Q: The target is a universal stress protein from Lactobacillales, with the sequence MSNLCKKILVPIDGSDQAKKAFEEAVHFALTQNSELTILTVVADYLRYDFGELNLRSKYQNSTAYEELLRQYQLFAQQAGVKEVSLKIKQGDPRKEILNVAKEEKSDLIIMGSTGKGMIDRLLIGSVSEFIMNHSSCDVLITK

The starting minibinder is MIELLLGAAESPEELEELRRDPRVKSIEIRRSSSGRRIYYIYFERDGVPYVFARKGPLAEEAAQ

Computed backbone of the complex, before any changes:
């Protein structure tokens, strides 16, 4: 049973919620001896997102995401996760997260809530809700 | 907790065991567009809330 979670996918966007979900993913990977893939999806259109890293042009956003992913990778490696992969995709996060999970045969997607506030009625953003409803693998959402 | 979630119940006994865990706040069962059950398990750990979603039957077989 413990090997049912060999591959974990954790999407990040630079938000605090994504960072907390990432830290939880590292914990699960250590506990389950899992491979970890850290994914970011850069939106097709330039928009100001809630994350601090989505401030500017695609050129600078791509560079900032690469640095952020490398910092997360280093953290996970120093914590003891044996295999840590990085991926950057461009497009609709709902579609790209599911595609990566399928391509990599992920066993679990761990992601943060995009909403604020009430946790006994977790305000689930449209991306998280879509992933929970359409993913073929398990999904864990945290605040 | 995670091992219990990863083995999520296809039987009433396993589902009842999960419902009895004090960290589990509620379990909701929904249907996907294909008609498969989706278990939404709401739980809390050290004051932090989580939702775990699994389609049943997922990797194990829907032999029932």
């Amino acid at each position: 049973m413990s090997n049912l979670c060999k591959k974990i996918l954790v999407p990040i966007d630079g938000s605090d919620q994504a960072k907390k979900a990432f830290e939880e993913a590292v914990h699960f990977a250590l506990t389950q001896n899992s491979e970890l893939t850290i994914l970011t999806v850069v939106a097709d259109y330039l928009r100001y997102d809630f994350g601090e890293l989505n401030l500017r042009s695609k050129y600078q956003n791509s560079t900032a995401y690469e640095e952020l992913l490398r910092q997360y990778q280093l953290f996970a490696q120093q914590a003891g996760v044996k295999e840590v992969s990085l991926k950057i995709k461009q497009g609709d996060p709902r579609k790209e997260i599911l595609n990566v999970a399928k391509e990599e045969k992920s066993d679990l997607i761990i992601m943060g809530s995009t909403g604020k506030g009430m946790i006994d009625r977790l305000l689930i953003g449209s991306v998280s809700e879509f992933i929970m409803n359409h993913s073929s693998c398990d999904v864990l959402i945290t605040k | 907790m995670i091992e219990l979630l990863l083995g999520a119940a296809e039987s009433p006994e396993e589902l009842e065991e999960l419902r009895r865990d004090p960290r589990v706040k509620s379990i909701e069962i929904r249907r996907s567009s294909s008609g498969r059950r989706i278990y939404y398990i709401y739980f809390e750990r050290d004051g932090v809330p989580y939702v775990f979603a699994r389609k049943g039957p997922l990797a194990e077989e829907a032999a029932q």

A: Every structure and every effect on binding here is computed, not measured.

Q: True or false: alanine in place of the binder's Val51 would cost some binding.

A: False; predicted binding is retained, and Val51 stays. This third-strand residue trades contact with the target's Leu122 for Met132 and Ile141. Its backbone hydrogen bond to Ile141 survives, which may matter more.

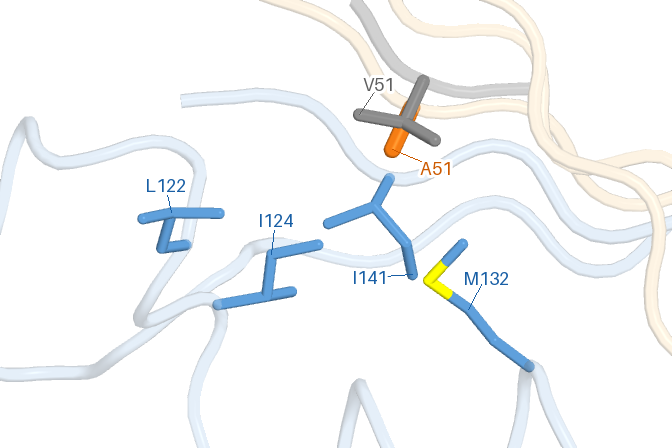
Alanine (orange) in place of Val51 (gray), with target residues Leu122, Met132 and Ile141 in blue. In every panel, a dashed line is a polar contact in that particular model; a bond that most other predictions lack is treated as absent in the text.

Q: What's the effect of serine in place of Ala53?

A: Neutral, by prediction, so Ala53 stays. Both small residues rest against the target's Met132 and bond through the backbone to its Val139.

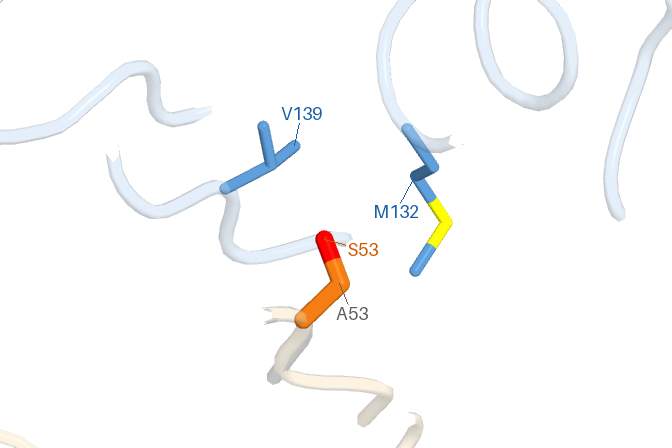
Serine in place of Ala53, with target Met132 and Val139.

Q: How do leucine in place of Ile38 and arginine in place of Val51 alter recognition?

A: Modelled recognition worsens, and both are dropped. Leu38, on the second strand, settles against the target's Asn133. Arg51 keeps the backbone bond but loses contact with Leu122. A charge may suit these nonpolar surroundings poorly, though neither mutation is tested alone.

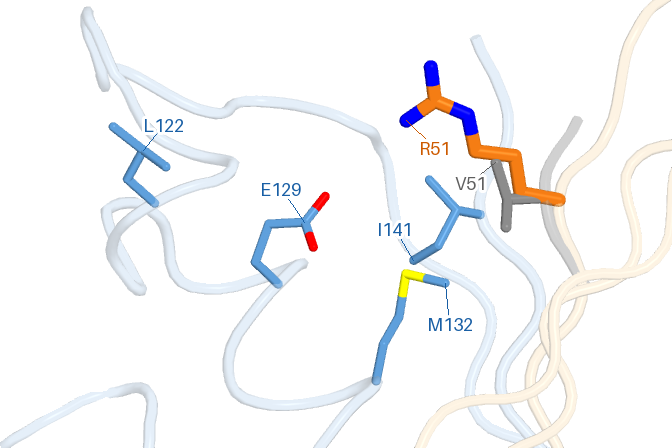
Arginine in place of Val51, with target Leu122, Met132 and Ile141.

Q: With glutamate in place of Pro49 and alanine in place of Val51, is this a better binder than the parent sequence?

A: No, they're predicted to be on par, and neither is kept. Pro49 only grazes the target, whereas Glu49 contacts its Lys143 and adds a backbone hydrogen bond there. Ala51 again swaps Leu122 for Met132.

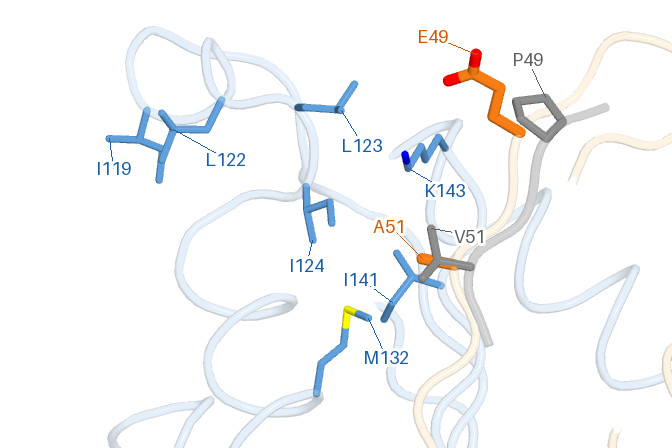
Glutamate in place of Pro49 and alanine in place of Val51, with target Met132, Ile141 and Lys143.

Q: Are tyrosine in place of Ile2 and arginine in place of Leu6 likely to be harmful?

A: No, they're predicted to be beneficial, and both enter the parent sequence. On the first helix, Tyr2 keeps isoleucine's contact with the target's Phe28 and also reaches Leu108. Arg6 turns a glancing contact into a salt bridge with the target's Asp138. Either could explain the gain.

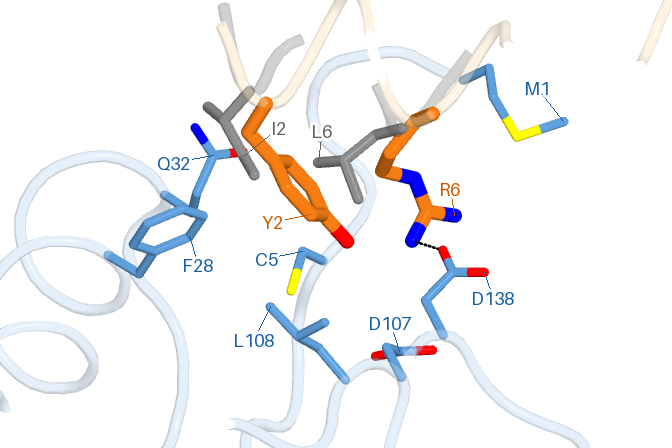
Tyrosine in place of Ile2 and arginine in place of Leu6, with target Phe28, Leu108 and Asp138.

Q: Would you expect serine in place of Pro49 to help engage the target?

A: Yes, it is predicted to help, and Ser49 is kept. Proline now touches the target's Lys143 but has no amide hydrogen to donate; serine adds a backbone hydrogen bond. Glutamate forms that bond without a gain in its earlier pairing, so the bond may be only part of the reason.

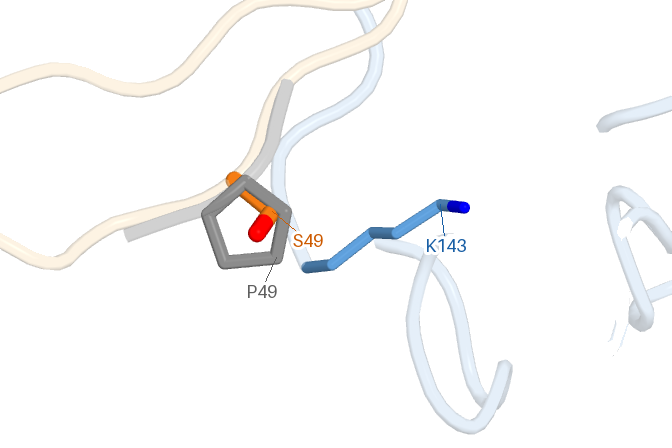
Serine in place of Pro49, with target Lys143.

Q: True or false: proline in place of Tyr2 and histidine in place of Arg54 would cost binding.

A: True, predicted binding falls, and both are discarded. Pro2 gives up tyrosine's contacts with the target's Cys5, Phe28 and Leu108 and its hydrogen bond to Asp138. On the third strand, His54 reduces a salt bridge with Asp138 to a hydrogen bond. New contacts elsewhere apparently fail to compensate.

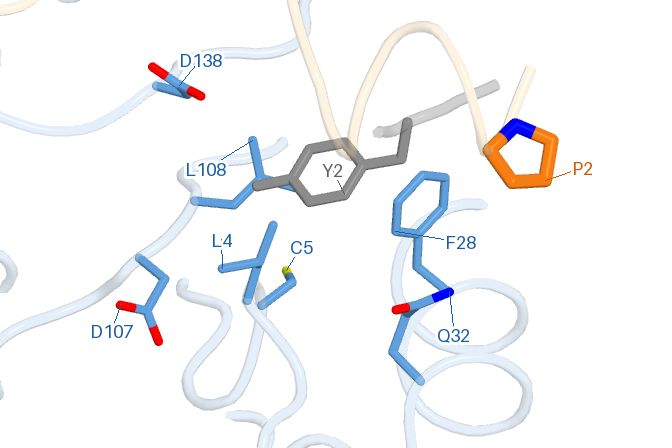
Proline in place of Tyr2, with target Cys5, Phe28, Leu108 and Asp138.

Q: What about alanine in place of Glu16 with glutamine in place of Arg45?

A: Neutral, as modelled; neither is adopted. Position 16, on the second helix, has no lasting target contact either way. Gln45 loses the second strand's salt bridge to the target's Glu24, which therefore seems dispensable.

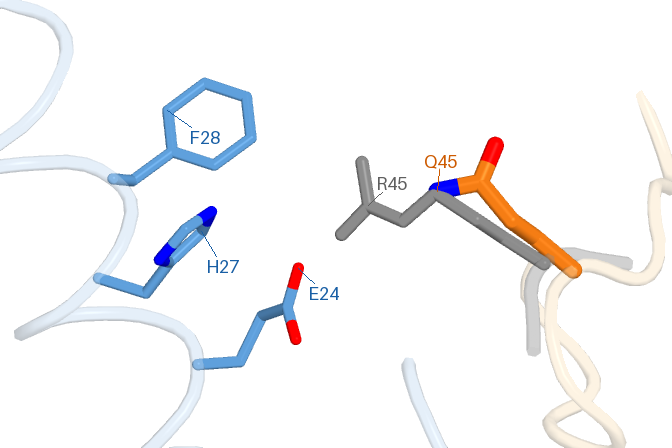
Glutamine in place of Arg45, with target Glu24 and Phe28.

Q: How do lysine in place of Tyr2 and tyrosine in place of Phe52 change recognition?

A: Predicted recognition worsens sharply, so neither is kept. Lys2 loses all of tyrosine's steady contacts. Tyr52, on the third strand, still lies against the target's Asp138 and Leu140, adding Leu108 and a hydrogen bond to Asp138. Losing Tyr2 may be the cost, but burying a hydroxyl could also hurt.

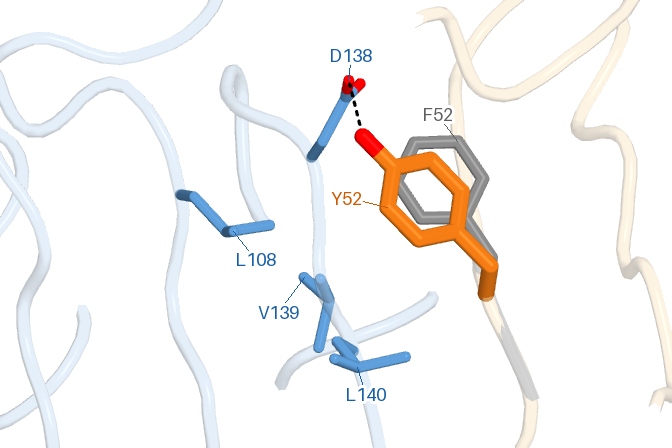
Tyrosine in place of Phe52, with target Leu108, Asp138 and Leu140.

Q: Does alanine in place of Ile38 make a better binder?

A: No, the two are computed to be level, and Ile38 stays. Contact with the target's Asn133 disappears here, while the binder's Lys55 gains a hydrogen bond to that residue's backbone, perhaps offsetting it.

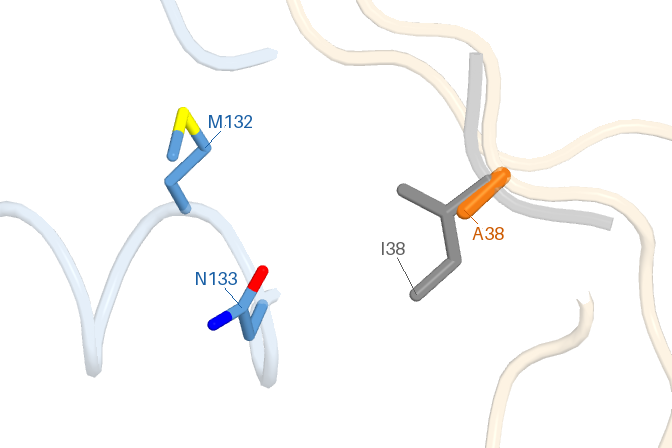
Alanine in place of Ile38, with target Met132 and Asn133.

Q: Is lysine in place of Tyr50 likely to be harmful?

A: No, it's predicted to be neutral, and Tyr50 remains. Tyrosine hydrogen-bonds to the target's Glu24 and lies across Leu140 and Thr142. Lysine loses Leu140 but forms a salt bridge with Glu24 and a hydrogen bond to Thr142, seemingly a fair trade.

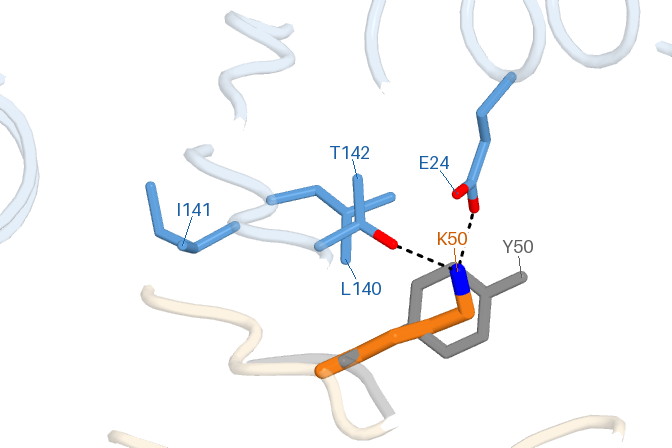
Lysine in place of Tyr50, with target Glu24, Leu140 and Thr142.

Q: Would histidine in place of Tyr50 and methionine in place of Phe52 help engagement?

A: No, they're expected to hinder it greatly, and both are dropped. His50 hydrogen-bonds to the target's Thr142 but loses Glu24. Met52 keeps Leu140 and trades Asp138 for Leu108, while the binder's Tyr2 loses its bond to Asp138. The round cannot separate these effects.

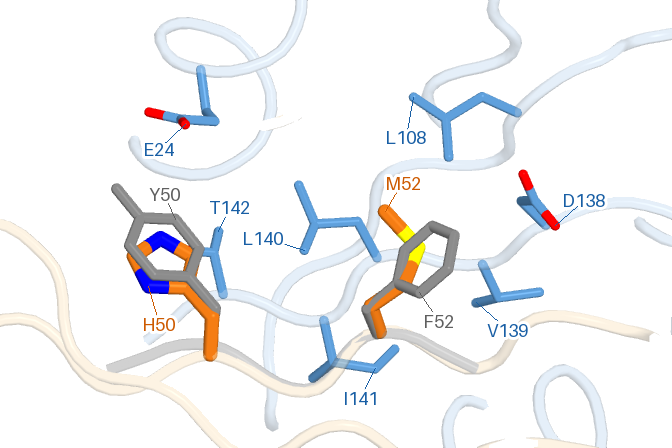
Histidine in place of Tyr50 and methionine in place of Phe52, with target Glu24, Asp138 and Leu140.

Q: True or false: tryptophan in place of Arg54 would cost binding.

A: True, the predicted loss is large, and Arg54 stays. Its salt bridge and close contact with the target's Asp138 shrink to a faint touch. With the histidine round, this suggests the position needs a positive charge.

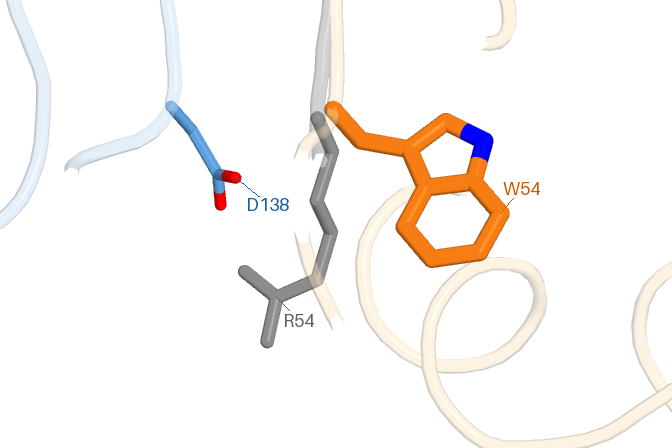
Tryptophan in place of Arg54, with target Asp138.

Q: What's the effect of tryptophan in place of Tyr50 with glycine in place of Ala53?

A: Negative, by prediction; neither is carried forward. Trp50 adds contact with the target's Ile141 but loses the hydrogen bond to Glu24. Gly53 keeps its backbone bond, loses contact with the target's Met132 and may loosen the strand. Either could be responsible.

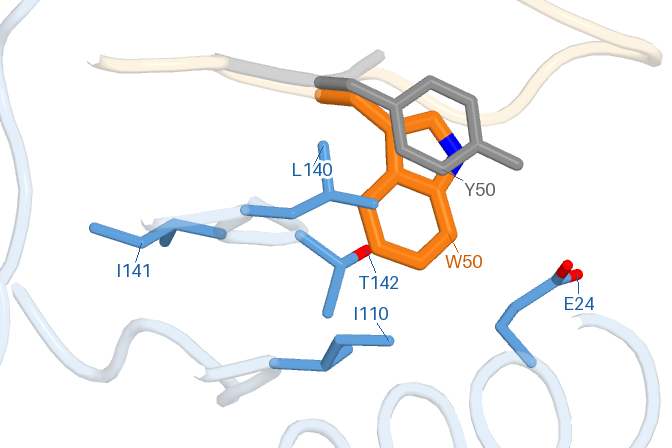
Tryptophan in place of Tyr50, with target Glu24, Leu140, Ile141 and Thr142.

Q: How do arginine in place of Ser26 and arginine in place of Tyr40 alter recognition?

A: Modelled recognition improves, and both join the parent sequence. Position 26, on the first strand, stays without a steady contact. Arg40, on the second, preserves tyrosine's contact with the target's Met132 and hydrogen bond to Asn133, and adds a salt bridge to Glu129. That is a plausible cause, though Arg26 may contribute.

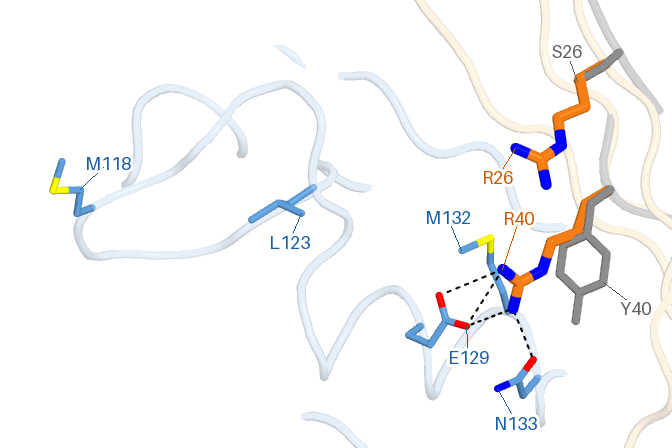
Arginine in place of both Tyr40 and Ser26, with target Glu129, Met132 and Asn133.

Q: Does alanine in place of Glu16, on its own, make a better binder?

A: No, predicted binding is much the same, and Glu16 stays. Neither residue holds a contact with the target.

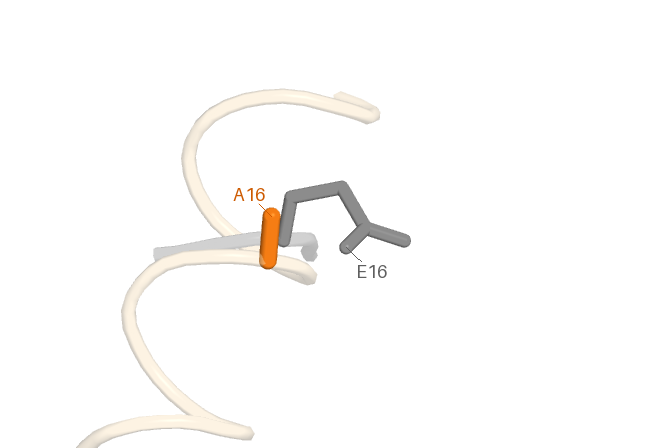
Alanine in place of Glu16, with no target residue near enough to draw.

Q: Which design comes out best?

A: The one carrying Tyr2, Arg6, Arg26, Arg40 and Ser49, predicted to bind far better than the start, with a confidently modelled interface. Its sequence is MYELLRGAAESPEELEELRRDPRVKRIEIRRSSSGRRIYRIYFERDGVSYVFARKGPLAEEAAQ

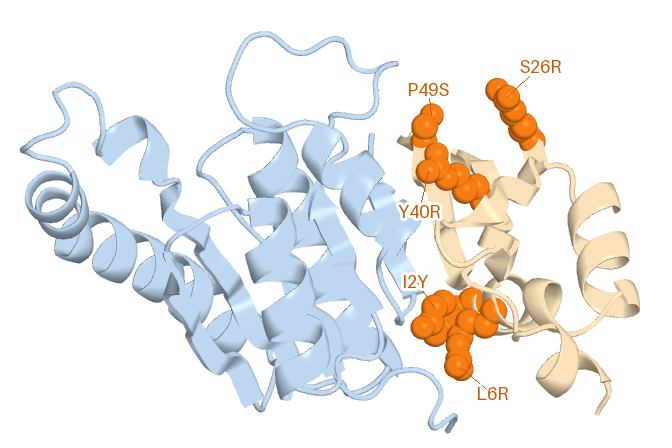
The final complex, with the target pale blue, the binder pale orange and the changed side chains as orange spheres.

Q: What does this target want from a binder?

A: The predictions favor a strand whose backbone pairs through positions 49, 51 and 53 with the target's Lys143, Ile141 and Val139. Serine suits 49, valine or alanine 51, and alanine or serine 53. They favor tyrosine at 2 against the target's Phe28, phenylalanine at 52 against its Leu140, and tyrosine or lysine at 50 to bond with its Glu24. Arginines at 6 and 54 meet the target's Asp138, and those at 30 and 40 its Glu129.

The clearest thing to avoid is trading Arg54 for a bulky uncharged residue. Replacing Tyr2 or Phe52, or introducing Arg51, His50, Trp50 or Gly53, also accompanies predicted losses, though only in paired mutations.